# A minibinder against a DMP19 family protein

The target was a Bacteroidales protein containing a DNA mimic protein DMP19 C-terminal domain. Its site spanned several helices and adjoining loops, with nonpolar patches among polar and charged side chains.

Target sequence: MKEVKMDDKVLQMAAEKGYDEFVSTITQAILNAIGGELNGENMAQLNADQITLLAYHYLYEEVMEGGFVQLIHNGLGSFIFLNPTGKAFREWGLQELFKILGKTHRLYSKYHAEIERDCDDETFMAMYEQFAEFDEFDEQFVENEELFTRQIARYVDHHLDHFVVIAHE

Starting minibinder, 78 residues: SIPKGVPPFLPYLYIIAQDRPDMTEKEIREMVEEIMENTGEEMRAEYRKDAEFAIKIIREEKPKRRGTGESGPAAAAR

Predicted starting complex, target first:
């Protein structure tokens, strides 16, 4: 595991601000420790729980900005759907996220080649109408994202030593 | 904020196997089968090829132990 040091006071302050600040502070610490972004060269520096937290980070950023169509177009489909990412969330207790990911995986499998194709902005914007089957799951994610963030925060808090090393002094 | 270097097929499976050295090949194959259940026929063929390659790598590295120094010949695959 990459040693991701966190100041205890910084972490306590983040937790006092709420679930989303607690999760984002730890997520950012992990990202900073590997150079700012996850890739094929640095993934082996992290353990499975750290990778799962980063998977949630990318999932959240993409779906909240532009839905599952954007997530797939930007090349994250294989990372999210063709790994046991959904199973990991289920093991953390996120049953509803697991269900959403299973259903969108079927759509990903059907449409990925068309969505992943390099294209201009007008063609990309047309994909939202063309692949509107994703809309239902985008909505389900948005409706439940506060619940998901709370469930993520709970797991991270109960397994903090899987993610970071508390630094003293 | 959106990474372009996110790894290709099944690198996460490899990391899970490293974190859980007691996980059997049967359990790893069950995770692969669960993924394939949601995967359409055309994509399954390519996915299965990548999954079998990943399982081969995991098998060759299976005795790898964190922090013990007893990682003998199985570590040679890395």
């Amino acid at each position: 595991m990459k040693e991701v040091k966190m100041d205890d006071k910084v972490l306590q302050m983040a937790a006092e601000k709420g679930y989303d600040e607690f999760v984002s502070t730890i997520t950012q610490a992990i990202l900073n420790a590997i150079g700012g972004e996850l890739n094929g060269e640095n993934m082996a520096q992290l353990n499975a729980d750290q990778i799962t937290l980063l998977a949630y980070h990318y999932l959240y950023e993409e779906v909240m900005e532009g839905g599952f169509v954007q997530l797939i177009h930007n090349g994250l489909g294989s990372f999210i759907f063709l790994n046991p990412t959904g199973k990991a969330f289920r093991e953390w207790g996120l049953q509803e996220l697991f269900k959403i990911l299973g259903k969108t995986h079927r759509l990903y499998s059907k449409y990925h080649a068309e969505i992943e194709r390099d294209c201009d902005d007008e063609t990309f914007m047309a994909m939202y109408e063309q692949f509107a089957e994703f809309d239902e799951f985008d909505e389900q994610f948005v409706e439940n994202e506060e619940l998901f963030t709370r469930q993520i925060a709970r797991y991270v808090d109960h397994h903090l030593d899987h993610f970071v090393v508390i630094a003293h002094e | 904020s959106i990474p372009k270097g996110v790894p290709p097929f099944l690198p996460y499976l490899y990391i899970i196997a490293q974190d859980r050295p007691d996980m059997t090949e049967k359990e790893i194959r069950e995770m692969v089968e669960e993924i394939m259940e949601n995967t359409g026929e055309e994509m399954r063929a390519e996915y299965r090829k990548d999954a079998e390659f990943a399982i081969k790598i995991i098998r060759e590295e299976k005795p790898k132990r964190r922090g013990t120094g007893e990682s003998g010949p199985a570590a040679a695959a890395r």

All structures and effects on binding were predicted by computation, not measured. Each variant was compared with the parent sequence, meaning the best design up to that point. Mutations always refer to the binder.

## Helix 1 and the N-terminal loop

Y12L left computed binding about level and was not kept. Tyrosine had packed against target Ile51, Phe79, Asn83 and Thr85 and hydrogen-bonded to Thr52. Leucine gave up Phe79, Thr85 and Thr52 but gained target Ala48, Pro84 and a backbone hydrogen bond to Asn83, which may have compensated.

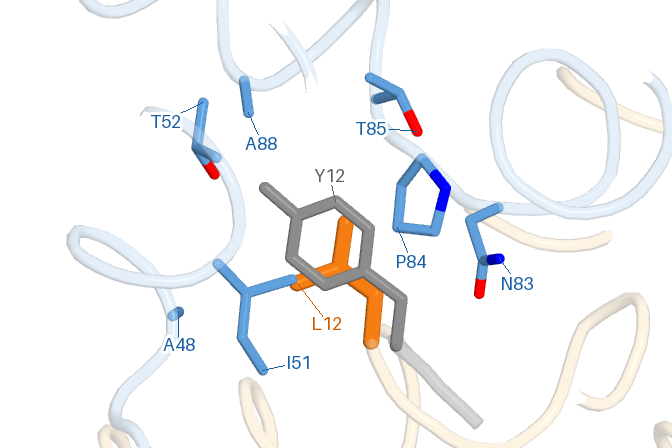
Y12L, with the old side chain gray, the new one orange and target residues, including Ile51, Thr52 and Asn83, blue. The close-ups each come from a single predicted structure, whose polar contacts are dashed; the description keeps to bonds found in a majority of the models.

With F9Y, computed binding went up, and this variant became the parent sequence. Both rings rested against target Leu82, and the added hydroxyl showed no new partner, so the contacts did not explain the gain.

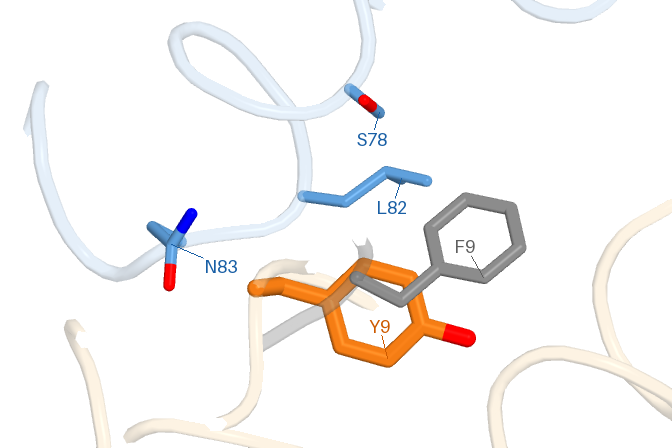
F9Y beside target Ser78, Leu82 and Asn83.

Y12F and I16Y together raised computed binding sharply, and both were carried forward. Binder Phe12 lost its link to target Thr52 but kept the other packing, adding Ala48 and a backbone hydrogen bond to Asn83. Where binder Ile16 had touched only target Pro84, Tyr16 also reached Lys87 and Ala88 and hydrogen-bonded to Glu91. A long ring with a polar tip plausibly suited this stretch, though neither mutation was tested alone.

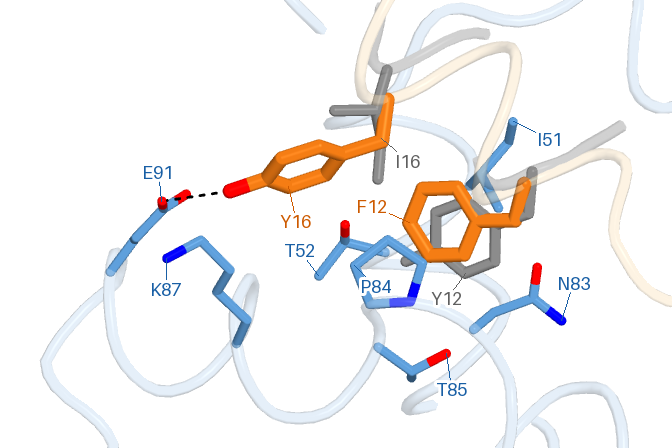
Y12F and I16Y with target Ile51, Asn83, Pro84, Lys87 and Glu91.

D19P sent computed binding far down. Aspartate had contacted target Asn47 and Ala48, hydrogen-bonding to the latter's backbone, whereas the variant could not be placed reliably on the target. Proline lacks both the carboxylate and a backbone NH, so it may have removed that bond and distorted helix 1.

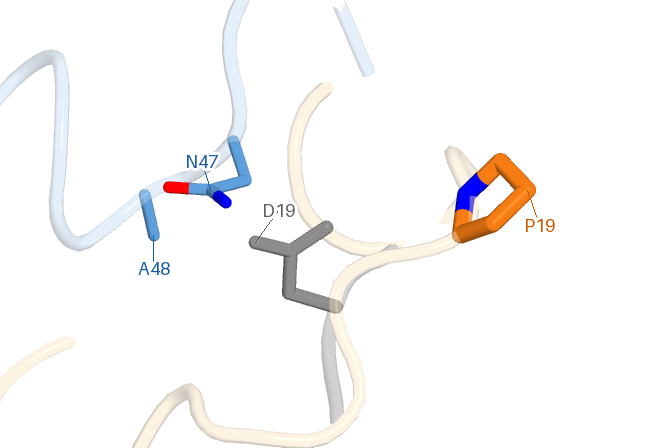
D19P laid onto the parent's pose, near target Asn47 and Ala48.

Computed binding went down with S1W. Serine had only grazed target Ala44, and tryptophan found no lasting partner. The large ring offered no new packing of its own, but the cause of the decline was unclear.

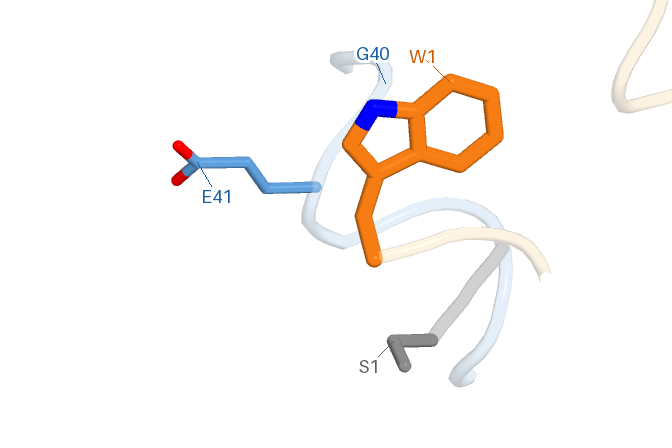
S1W near target Gly40 and Glu41, with the old binder laid onto the new pose.

Q18M increased computed binding and joined the parent sequence. Neither residue made steady contact with the target, so any benefit was presumably indirect, perhaps through methionine's preference for helices.

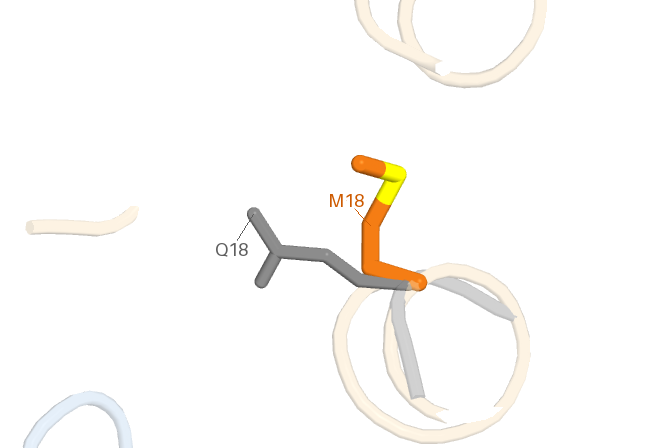
Q18M, with no target residue close enough to draw.

## The central patch and its neighboring helix

M31W lowered computed binding. Methionine, on binder helix 2, had lain against target Pro84 and Lys87, and tryptophan extended to Leu82 and Asn83 as well. However, binder Ile35 lost those same two partners, suggesting that the ring displaced a useful neighbor.

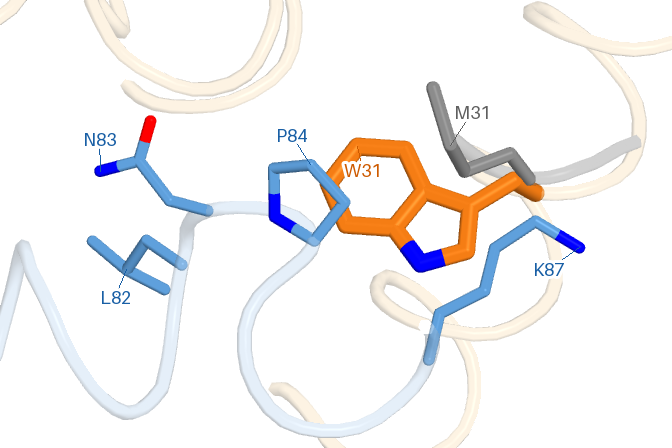
M31W with target Leu82, Asn83, Pro84 and Lys87.

After F12Q, computed binding fell steeply. Glutamine still touched target Ile51, Asn83 and Thr85 and hydrogen-bonded to Thr85, but lost Ala48, Phe79 and the backbone bond to Asn83. Since leucine had earlier matched tyrosine without touching Phe79, the likelier problem was a polar amide in a largely nonpolar pocket.

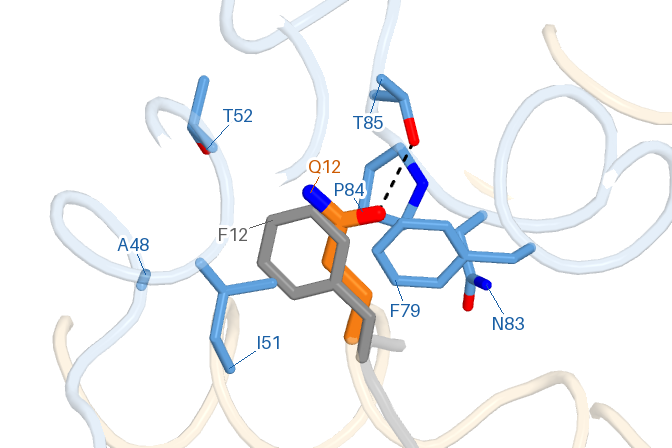
F12Q among target Ala48, Ile51, Phe79, Asn83 and Thr85.

T39M made little difference to computed binding and was not retained. This loop residue exchanged a hydrogen bond to target His105 for packing against it, apparently an even trade despite two nearby contacts being lost.

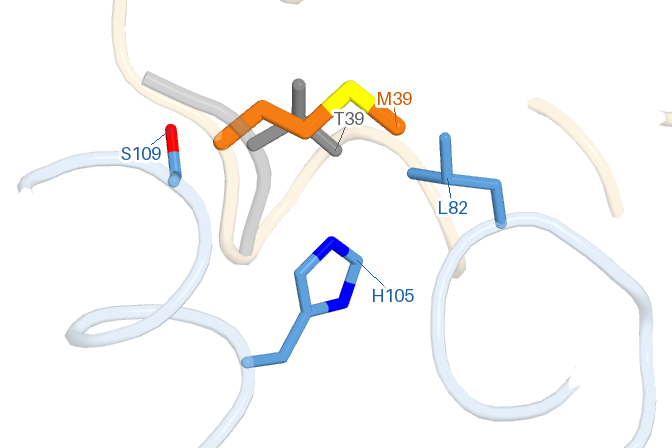
T39M near target Leu82, His105 and Ser109.

With M43L, computed binding dropped. Binder Met43, on helix 3, had packed against target Leu82, Ser109 and His112, which leucine only brushed. The shorter, branched side chain probably lacked methionine's flexible reach.

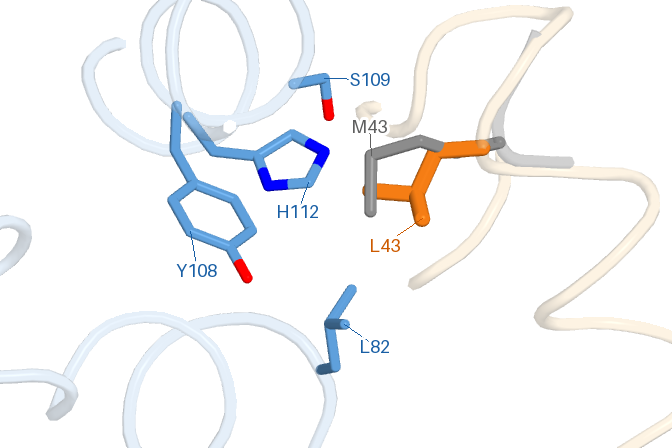
M43L facing target Leu82, Tyr108, Ser109 and His112.

I35Y brought a large fall in computed binding. Isoleucine had sat against target Leu82 and Asn83. Tyrosine left Leu82, added Pro84 and His105, and hydrogen-bonded to the backbone of Asn83 and Lys87. These additions may not have repaid the cost of accommodating a bulky ring.

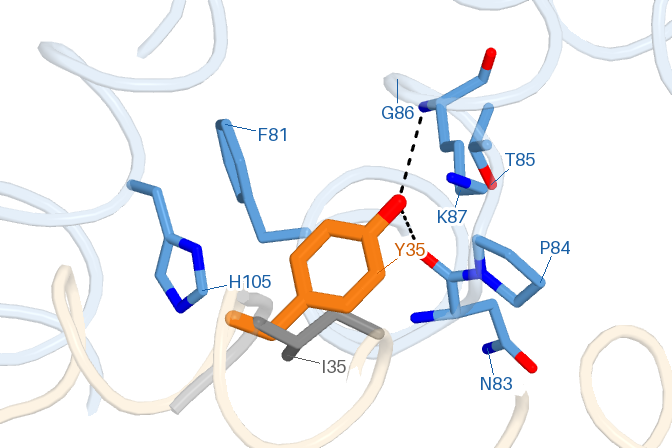
I35Y with target Asn83, Pro84, Lys87 and His105.

Pairing R20H with M43L also took computed binding down. Binder Arg20's salt bridge to target Glu91 vanished, as did binder Tyr16's hydrogen bond to it, and the shorter, mostly neutral histidine merely skimmed target Ala48. Leucine again made only glancing contacts. Because M43L had been unfavorable alone, the share due to R20H remained uncertain.

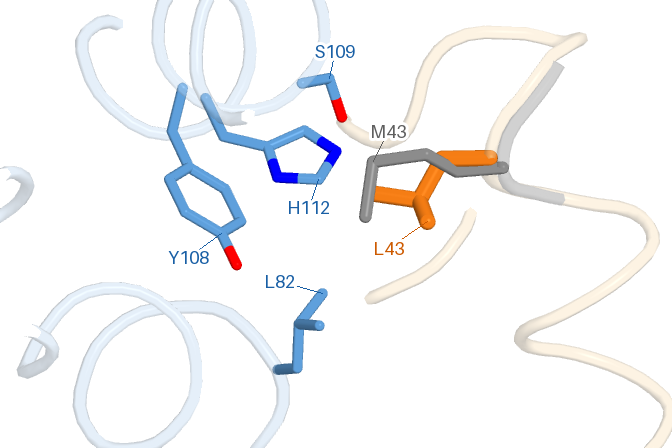
M43L in the double variant, with target Leu82, Tyr108, Ser109 and His112.

## Across the faces of helices 1 and 2

Computed binding held steady with I15V, and the parent kept isoleucine. The smaller valine retained target Ile51 but no longer reached the target's Met43, suggesting that this contact contributed little.

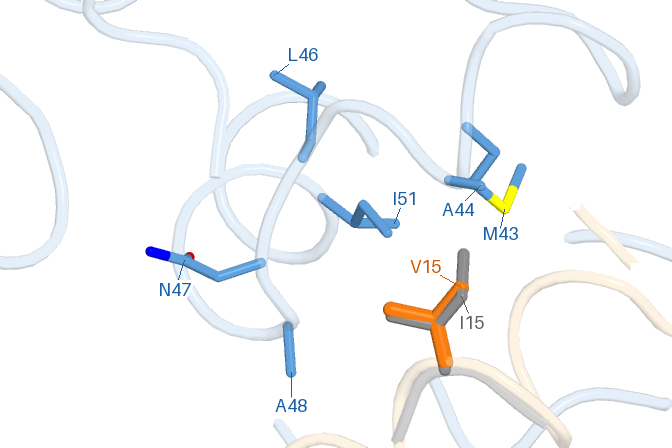
I15V near target Met43, Ala48 and Ile51.

T39N left computed binding essentially unchanged and was not adopted. Asparagine, small and polar like threonine, preserved the hydrogen bond to target His105. Binder Asn38 lost its backbone bond to target Ser109 at no evident cost.

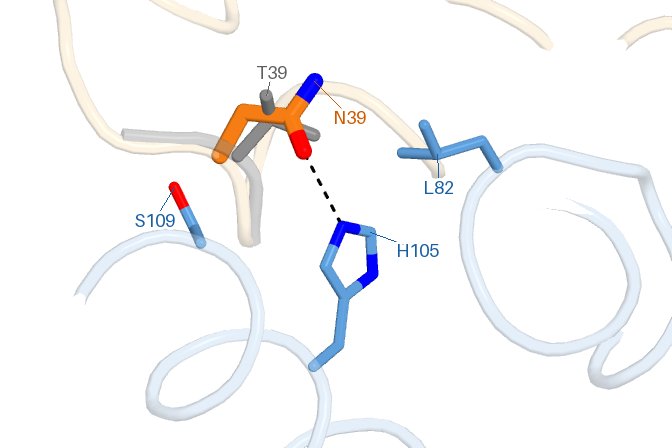
T39N beside target Leu82, His105 and Ser109.

Combining I35F and N38F drove computed binding far down. Binder Phe35 kept target Leu82 and Asn83 and added Pro84. Binder Phe38 lost target Gly102 and the hydrogen bond to Arg106, while binder Glu34 lost its salt bridge to target Arg90. The resemblance to I35Y hinted at crowding, but the two mutations' effects were not separated.

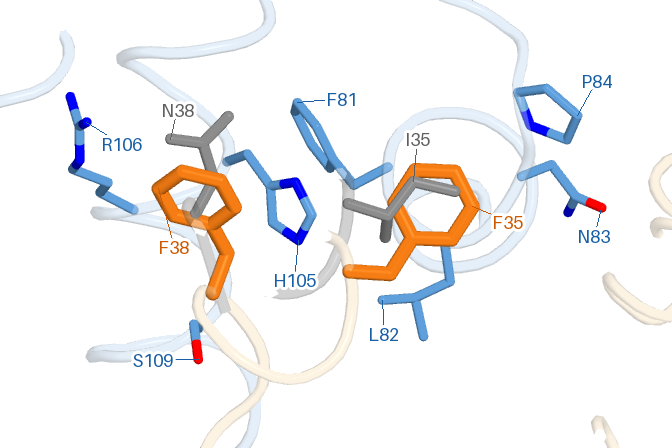
I35F and N38F with target Leu82, Pro84, His105 and Arg106.

Computed binding fell heavily when Y16F accompanied N38Q. Binder Phe16 preserved the ring's packing but, lacking a hydroxyl, could not hydrogen-bond to target Glu91. The longer binder Gln38 bonded to target His105 in place of Arg106 and Ser109. Either change, or both, could have been responsible.

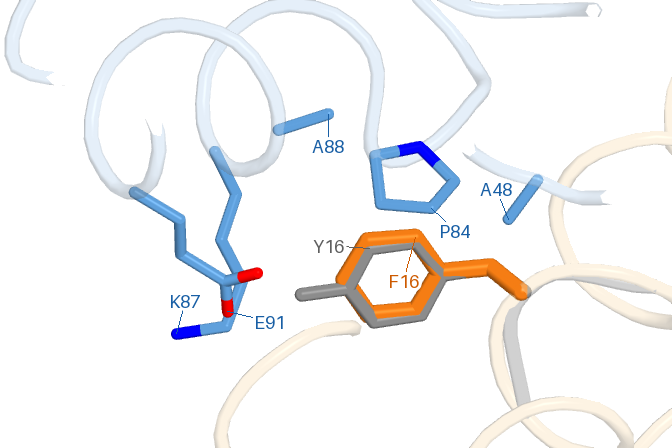
Y16F with target Pro84, Lys87, Ala88 and Glu91.

F12W with L13A greatly reduced computed binding. Tryptophan gained target Thr52 and Ala55 but lost Ala48 and the backbone bond to Asn83, while alanine gave up leucine's packing on target Pro84. Binder Tyr9 also lost target Ser78 and its own backbone bond to Asn83. Enlarging one side chain and trimming its neighbor may have shifted the N-terminal loop.

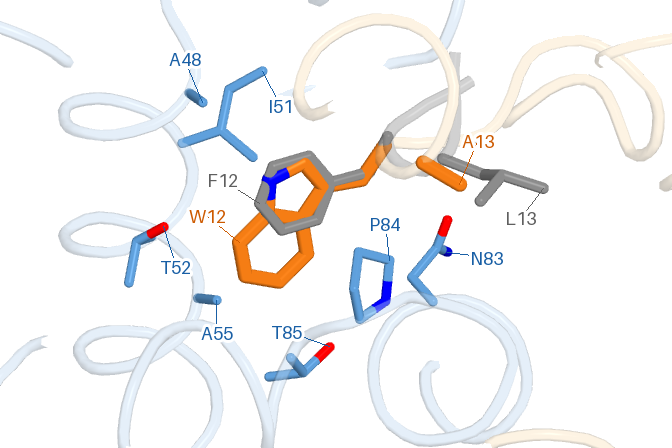
F12W and L13A among target Ile51, Thr52, Ala55, Asn83 and Pro84.

N38Y scarcely moved computed binding and was not kept. Tyrosine maintained packing on target Gly102, His105 and Arg106 without the hydrogen bonds to Arg106 and Ser109. Those bonds thus seemed replaceable, which cast suspicion on I35F and Y16F in the earlier pairs without isolating either.

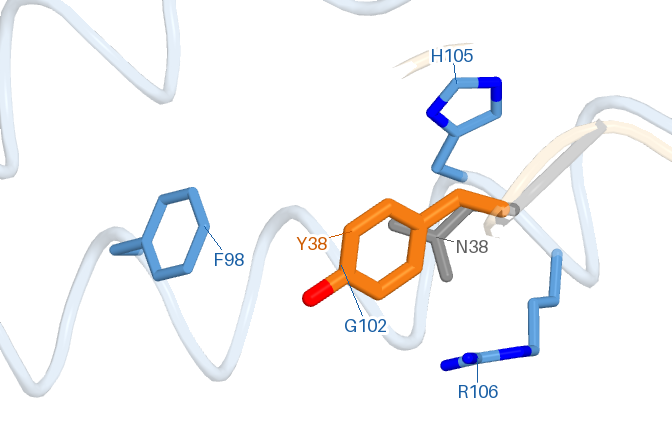
N38Y beside target Gly102, His105 and Arg106.

## The interface as a whole

The best design carried F9Y, Y12F, I16Y and Q18M, and its computed binding was far above that of the start.

Final sequence: SIPKGVPPYLPFLYIYAMDRPDMTEKEIREMVEEIMENTGEEMRAEYRKDAEFAIKIIREEKPKRRGTGESGPAAAAR

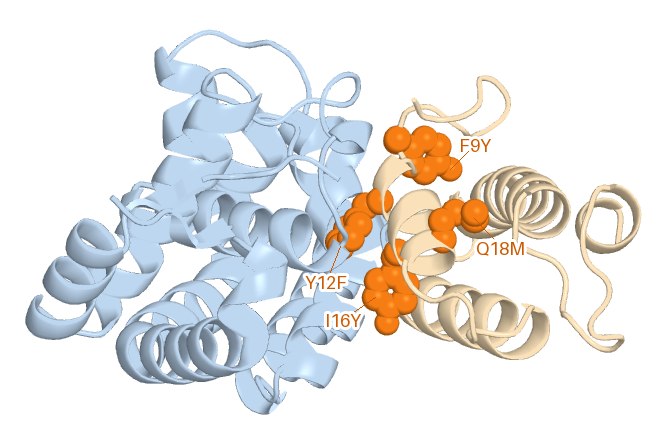
The final complex, with the target pale blue, the binder pale orange and the side chains changed from the start as orange spheres.

The predictions favored a binder packed closely around target Leu82, Asn83 and Pro84. On helix 1, that meant phenylalanine at position 12 against target Ile51 and Phe79, paired with tyrosine at 16 reaching target Glu91. Elsewhere on the binder they favored tyrosine at 9, compact isoleucine at 35, and flexible methionines at 31 and 43, plus one outside the interface at 18. Binder Leu13, Asp19 and Arg20 supplied packing, a hydrogen bond and a salt bridge, though the separate value of those contacts remained uncertain.

Binder positions 15, 38 and 39 tolerated the single mutations tried. The predictions disfavored a polar amide at 12, proline at 19, leucine at 43, and large rings at 1, 31 or 35, where added bulk lowered computed binding even when it brought new contacts.